# A nanobody against MJ1213, mutant by mutant

Our target was MJ1213, an uncharacterized protein from Methanocaldococcus jannaschii: MKDRKILNEILSNTINELNLNDKKANIKIKIKPLKRKIASISLTNKTIYINKNILPYLSDEEIRFILAHELLHLKYGKYHINEFEEELLFLFPNKEAILINLINKLHQKK

Our starting nanobody was: EVQLVESGGGVVQPGGSLRLSCAASGFGVSIAIMYWYRQAAGIERELIASIDYADNTDYVDSVKGRFTISRDNSENTMYLQMNSLRAEDTGLYYCAALILLLHSLELVDYWGQGTLVTVSS

Folding the sequences together gives this model.
Amino acid sequence: MKDRKILNEILSNTINELNLNDKKANIKIKIKPLKRKIASISLTNKTIYINKNILPYLSDEEIRFILAHELLHLKYGKYHINEFEEELLFLFPNKEAILINLINKLHQKK
Amino acid sequence: EVQLVESGGGVVQPGGSLRLSCAASGFGVSIAIMYWYRQAAGIERELIASIDYADNTDYVDSVKGRFTISRDNSENTMYLQMNSLRAEDTGLYYCAALILLLHSLELVDYWGQGTLVTVSS
Repeated sequence: MKDRKILNEILSNTINELNLNDKKANIKIKIKPLKRKIASISLTNKTIYINKNILPYLSDEEIRFILAHELLHLKYGKYHINEFEEELLFLFPNKEAILINLINKLHQKK
Repeated sequence: EVQLVESGGGVVQPGGSLRLSCAASGFGVSIAIMYWYRQAAGIERELIASIDYADNTDYVDSVKGRFTISRDNSENTMYLQMNSLRAEDTGLYYCAALILLLHSLELVDYWGQGTLVTVSS
């Protein structure tokens, strides 16, 4: 079973990779059902929400991608879309395979 | 921006063939799930064919063996080859795409405007 220790370890490593340690954010992960989203972040609550329906099927690489993606919203906010996408693609140069797998996991109901 | 433009519809005799095209822009067909729908007058839209990123295809029973969905990633275009056309195939044909948006990681549907196919004697 994918446990909270692994999620928190990937989160901590991703915060370091993105140089977000100086934000003094206590970022939490909560798991809840989302309808058509893989994940989201509340900047007010400093919480990343991961879609409950797909989490058991995610690889560690897919979790790292998702967490990096949500943390980039903390880094860039809503208005720096180009910088967000450039950094995400730099970190994950072969992101197409990840995106395809995520589509399949979200679209295919269990 | 995301656009889907269908072409290739027209009037054809029963037993004839048509090839529909769906030209995509604003996303790559190689990383989407693509669909053909059709709508006859007075009837709800019907899913008739799908193709995913790995070229797995699916068809409604009424078109199996007659219609072939395909895509050309280099042209960023999806196709529907329709053979052995029947009067009941008459309708407005739409392409659709299911895309995971990179910025929001949200799954969204996009639709074309449709192309008309008329099968008549």

Let's begin with the site. The binder's CDR1 and CDR2 rested on a target helix bearing Ile100, Ile103 and Asn104. CDR3 paired backbones with the target loop at Arg36 and Ile38, and reached target His69 and His73 on another helix. All structures and outcomes here were computed, not measured.

## H103R

Binder His103, in CDR3, packed against target His73, Ile81 and Phe84, while its backbone hydrogen-bonded to His69 and His73. With arginine, predicted affinity was about the same, so the start remained our incumbent, the best design so far. Arginine kept those bonds and added others to the backbone of target Gly77 and Lys78, perhaps offsetting lost packing.

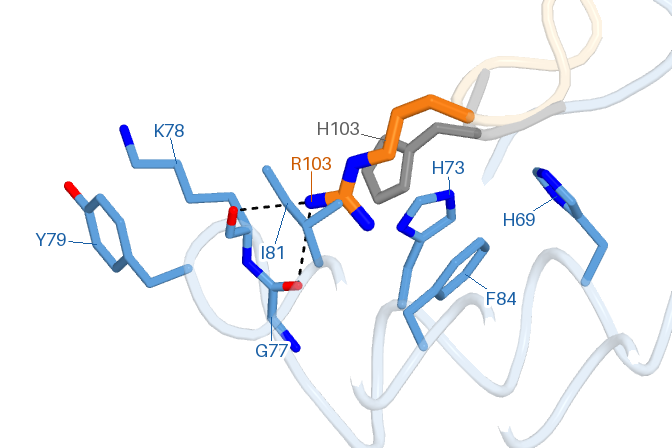
H103R, old side chain gray and new orange, with target residues including His69, His73 and Lys78 in blue. Only one of the repeated predictions is pictured each time, with dashes for its possible hydrogen bonds; the text goes by what most predictions agree on, which may be fewer bonds.

## Y53K and L98S

Binder Tyr53, in CDR2, touched target Ile100 and Asn104, and binder Leu98, in CDR3, touched target His107. Predicted affinity decreased sharply. No reliable pose emerged, so we could only suspect that removing two packing side chains cost too much.

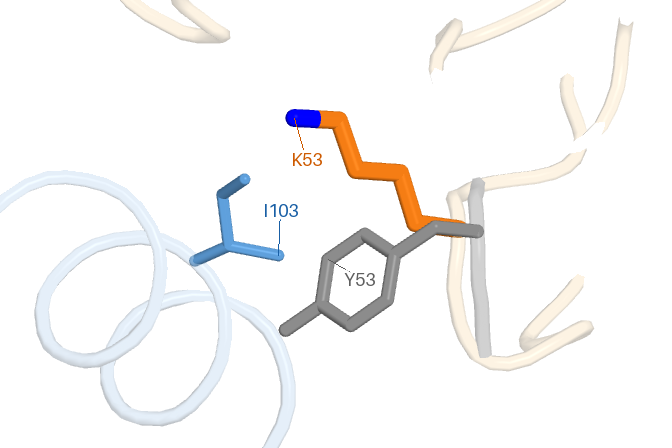
Y53K near target Ile103, with the old binder laid onto the new pose.

## H103D

What about aspartate in place of the binder histidine lying against target His73, Ile81 and Phe84? The result was a large decrease in predicted affinity, and the binder could not be placed with confidence. A short acid plausibly fitted poorly near target Phe84 and Glu85.

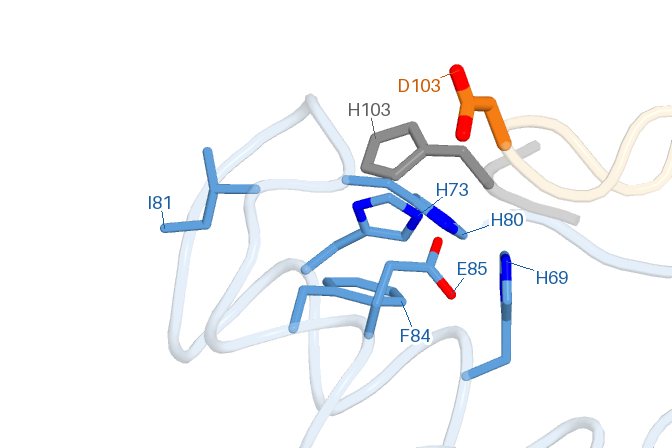
H103D with target His69, His73, Phe84 and Glu85.

## L98E and H103R

This mutant changed binder Leu98, against target His107, and binder His103, against target His73, Ile81 and Phe84. Predicted affinity increased slightly, and both mutations were carried forward. Glu98 formed a salt bridge with target Arg36 and a hydrogen bond with His107, while Arg103 bonded to the backbone of target Lys78. Since H103R alone had been neutral, the glutamate probably supplied the gain.

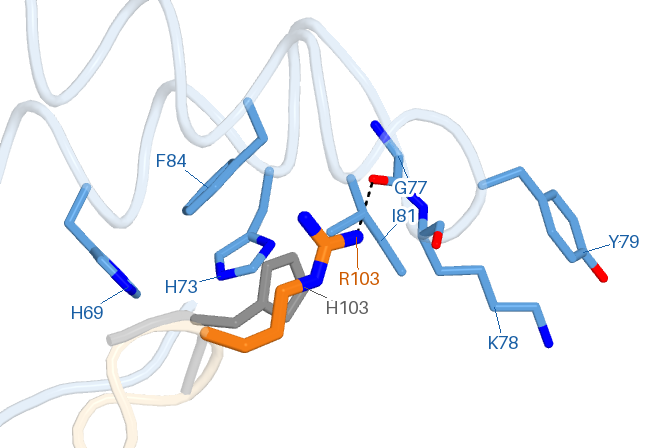
H103R with target His69, His73, Lys78 and Ile81.

## R103G

Glycine removed the binder side chain that reached target Lys78 and Ile81. Predicted affinity decreased. The backbone now bonded to target His73 and His80, and neighboring binder Leu102 left target Glu85 and Leu88, suggesting that a large side chain had helped seat the loop.

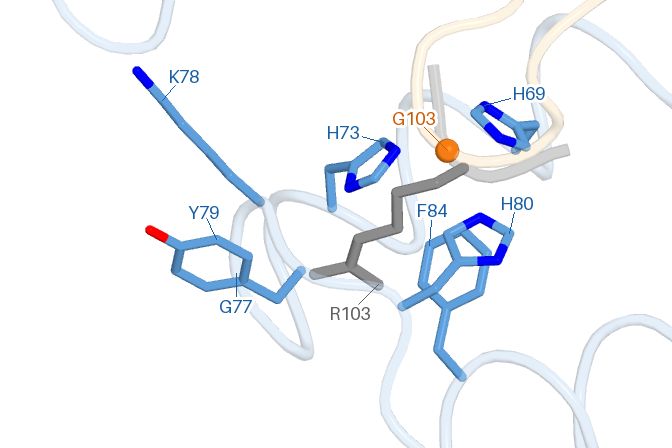
R103G with target His69, His73, Lys78 and His80.

## E98Q and E106Y

Consider two CDR3 glutamates: Glu98 engaged target Arg36 and His107, and Glu106 leaned on target Lys37. Replacing both decreased predicted affinity greatly and left no trustworthy pose. Losing negative charge beside this basic loop was a plausible cause, though neither mutation was tested alone.

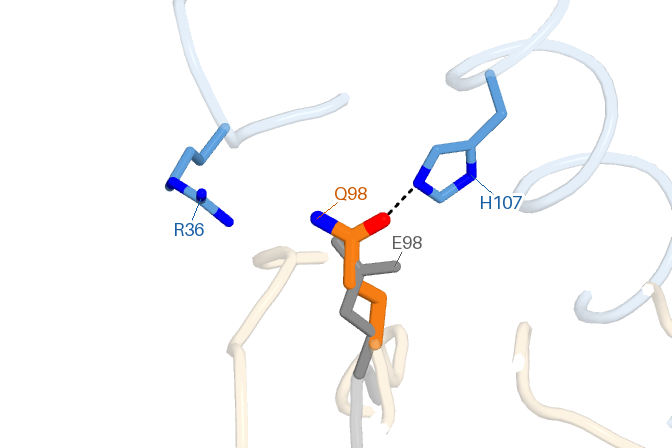
E98Q with target Arg36 and His107.

## I31L and Y53L

Binder Ile31, in CDR1, touched target Ile100, while binder Tyr53 covered target Ile100, Ile103 and Asn104. With two leucines, predicted affinity increased, giving a new incumbent. Leu31 added target Glu96, Leu53 kept both isoleucines, and binder Glu98 gained a salt bridge to target Lys110. The pair may have fitted the helix better, but we could not divide the credit.

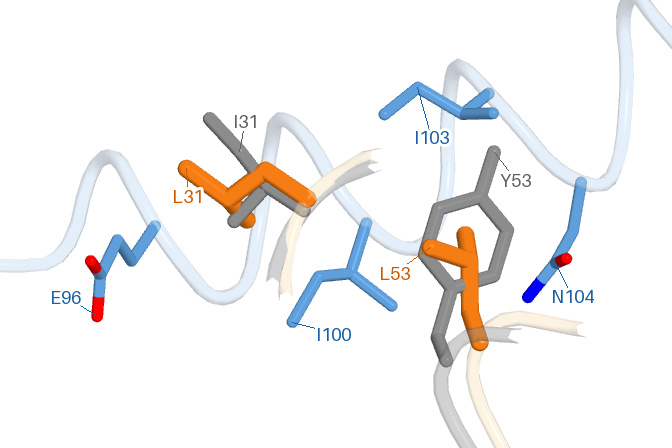
I31L and Y53L with target Glu96, Ile100, Ile103 and Asn104.

## A54F

Next door in CDR2, Ala54 had no lasting contact with the target. Phenylalanine increased predicted affinity and joined the incumbent. Its ring lay on target Ile100 and Asn104, and binder Leu53 now reached Asn104 too. The likely benefit was burying helix surface that alanine was too short to cover.

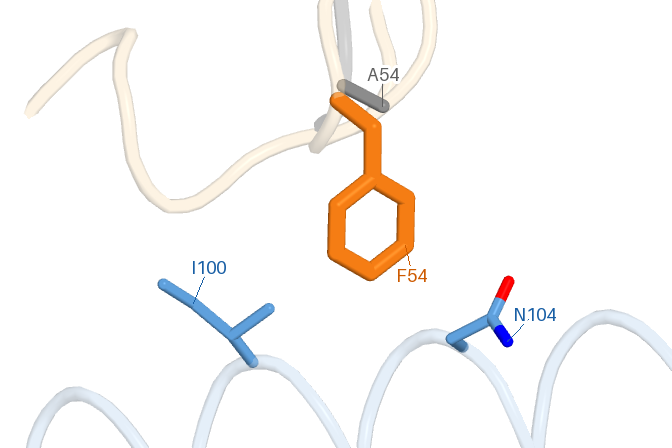
A54F with target Ile100 and Asn104.

## R103W and E106Y

Binder Arg103 rested on target Lys78 and Ile81, and binder Glu106 on target Arg36 and Lys37. Predicted affinity hardly moved, and the incumbent stayed. Tryptophan added packing with target His73, Gly77 and Phe84, and tyrosine kept glutamate's partners. Contacts lost by binder Leu102 and Leu107 may have canceled any gain.

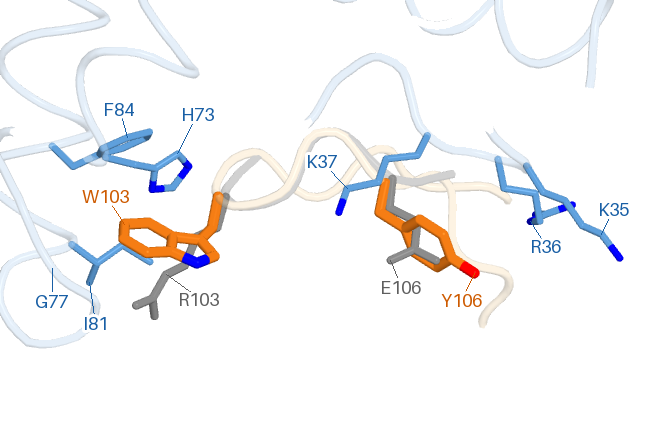
R103W and E106Y with target Arg36, Lys37, His73 and Phe84.

## I99V

Binder Ile99 sat in CDR3 without steadily touching the target. Trimming it left predicted affinity essentially unchanged. A few contacts elsewhere slipped, but valine made none either, consistent with a position outside the interface.

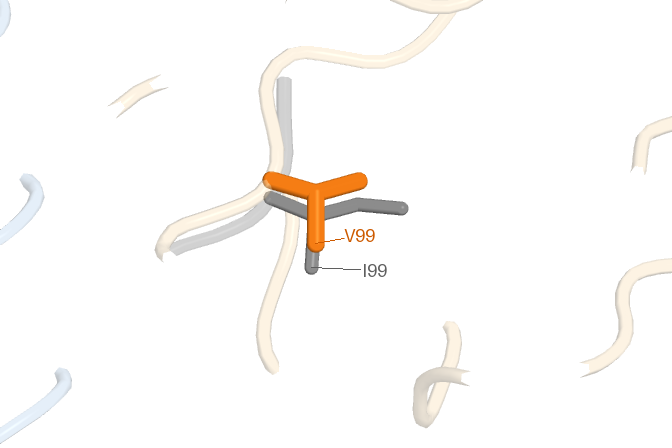
I99V, with no target residue close enough to draw.

## F54Y and R103E

Binder Phe54 covered target Ile100 and Asn104, while binder Arg103 held target Lys78 and Ile81. Together, these mutations decreased predicted affinity. Tyrosine added a hydrogen bond to target Asn101, but glutamate lost target His69, Lys78 and Ile81. Recalling H103D, we could suspect the acid, although this mutant did not isolate it.

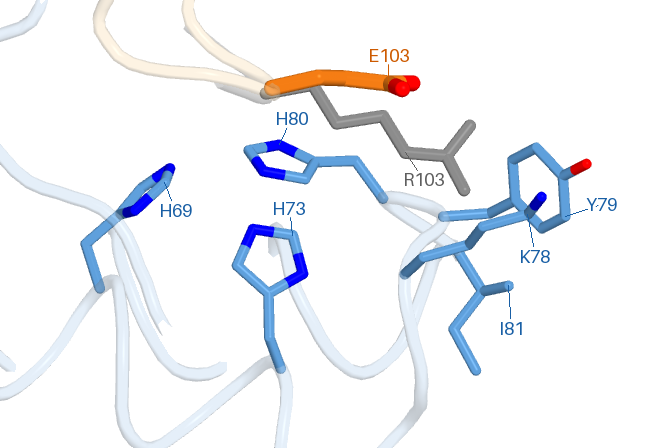
R103E with target His69, His73, Lys78 and His80.

## D109W

Late in CDR3, Asp109 formed a salt bridge with target Arg36. Predicted affinity decreased with tryptophan. The ring only grazed that arginine, and binder Glu98 lost its bridge to target Lys110, so bulk apparently could not replace charge pairing.

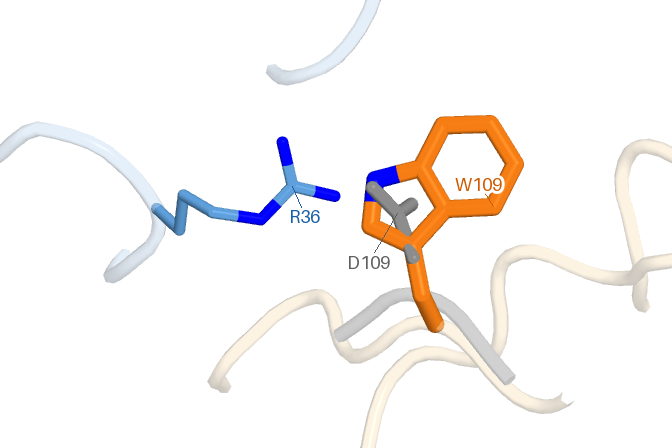
D109W with target Arg36.

## L102P

Binder Leu102, in CDR3, nestled against target Leu88 and Leu99, its backbone bonded to His69. Proline brought a decrease in predicted affinity. That bond survived, but the packing vanished, and binder Arg103 lost its bonds to target His69 and Lys78. Proline's constrained backbone may have distorted the loop.

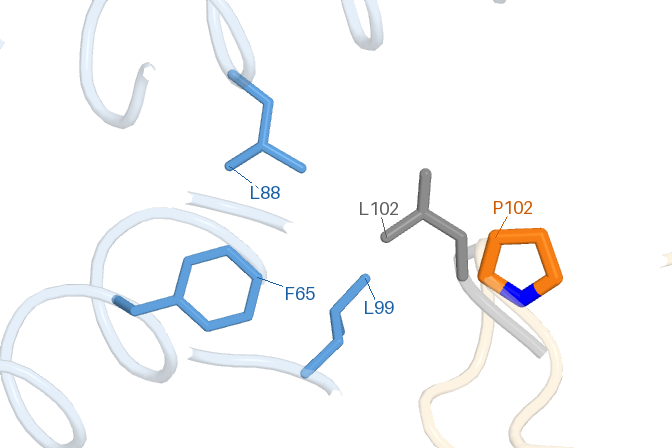
L102P with target Phe65, Leu88 and Leu99.

## L102N

Now take the same binder leucine, against target Leu88 and Leu99, and substitute asparagine. Predicted affinity held about level. Asparagine traded the packing for a hydrogen bond to target Glu85, which perhaps compensated. Notice that binder Arg103 lost the same bonds as with proline, so those losses alone could not explain proline's cost.

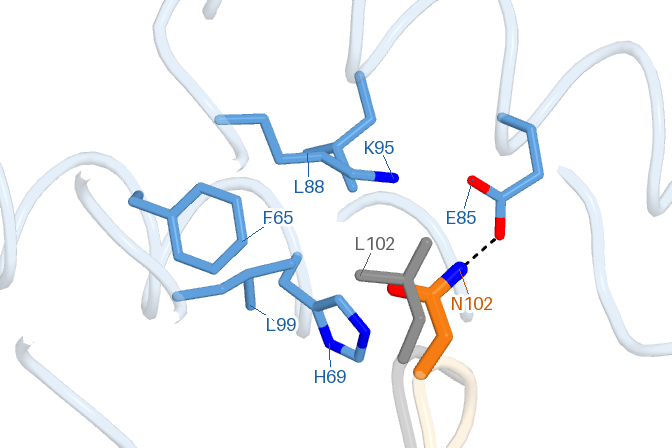
L102N with target His69, Glu85, Leu88 and Leu99.

## G28K

Over in CDR1, Gly28 had no regular target partner. Lysine gave a slight increase in predicted affinity and was carried forward. It formed a salt bridge with target Glu96, probably a modest gain because water competes for charges at an interface's edge.

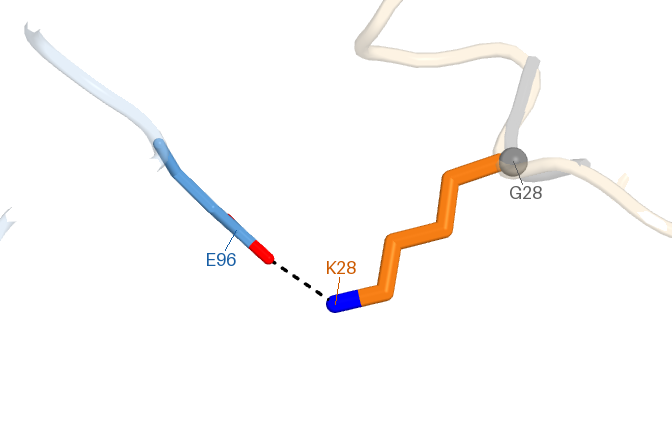
G28K with target Glu96.

## L53F

Binder Leu53 lay across target Ile100, Ile103 and Asn104. With phenylalanine, predicted affinity decreased steeply. The ring kept both isoleucines, but it and binder Phe54 lost target Asn104, and binder Glu98 lost target Lys110. Adjacent rings may have crowded each other, though the contacts hardly explained so large a drop.

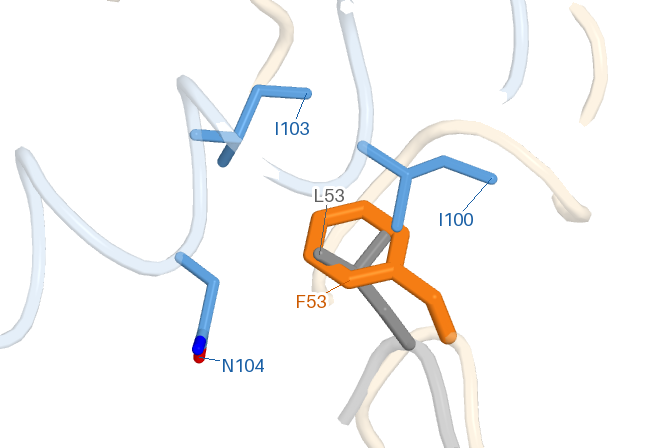
L53F with target Ile100, Ile103 and Asn104.

## L102E

Here glutamate replaced binder Leu102, which touched target Leu88 and Leu99. There was little change in predicted affinity. Glutamate kept target Leu99 and formed a salt bridge with Lys95, apparently an even trade for the lost contacts.

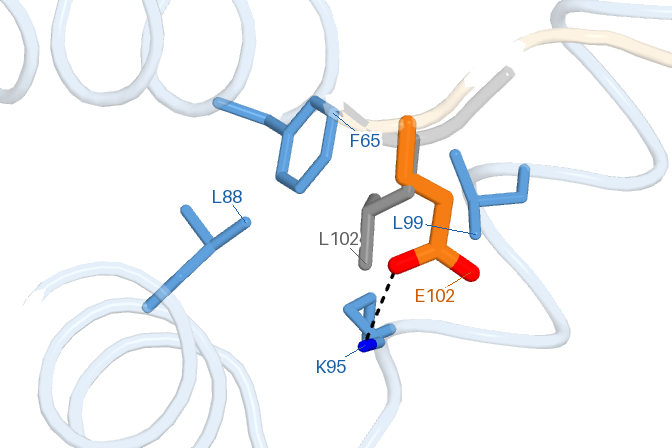
L102E with target Leu88, Lys95 and Leu99.

## L53M and L100M

Binder Leu53 touched target Ile100, Ile103 and Asn104, and binder Leu100, in CDR3, touched target Ile38 and Ile103. Two methionines left predicted affinity much as it was. Both kept those partners, and Met100 added the target's own Leu102, suggesting that flexible hydrophobic chains could do the same job.

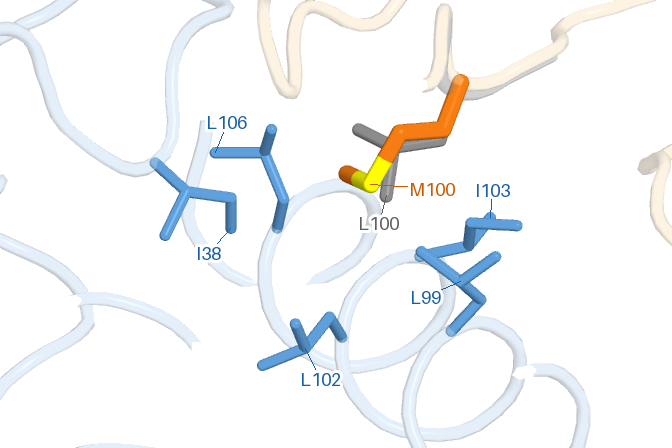
L100M with target Ile38, Leu102 and Ile103.

## What this target wanted

The best design carried G28K, I31L, Y53L, A54F, L98E and H103R, with a confidently modeled interface and predicted affinity far above the start: EVQLVESGGGVVQPGGSLRLSCAASGFKVSLAIMYWYRQAAGIERELIASIDLFDNTDYVDSVKGRFTISRDNSENTMYLQMNSLRAEDTGLYYCAAEILLLRSLELVDYWGQGTLVTVSS

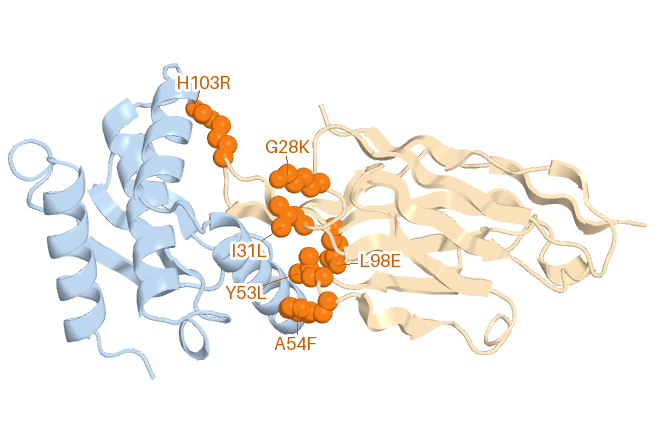
The final complex, target pale blue and binder pale orange, with side chains that differ from the start as orange spheres.

So what should you take home? Along the target helix at Ile100 and Ile103, the predictions favored hydrophobic cover from binder Leu31, Ile33, Leu53, Phe54 and Leu100. Around that patch they favored complementary charges: binder Glu98 and Asp109 facing target Arg36 and, more modestly, binder Lys28 facing target Glu96.

In CDR3, Leu105 and Leu107, never varied, paired backbones with the target loop. Binder position 103 did best with a large, nonacidic side chain, while 102 accepted leucine, asparagine or glutamate. The predictions argued against giving the binder phenylalanine at 53 beside Phe54, proline at 102, glycine or an acid at 103, or replacements that stripped the negative charge facing target Arg36.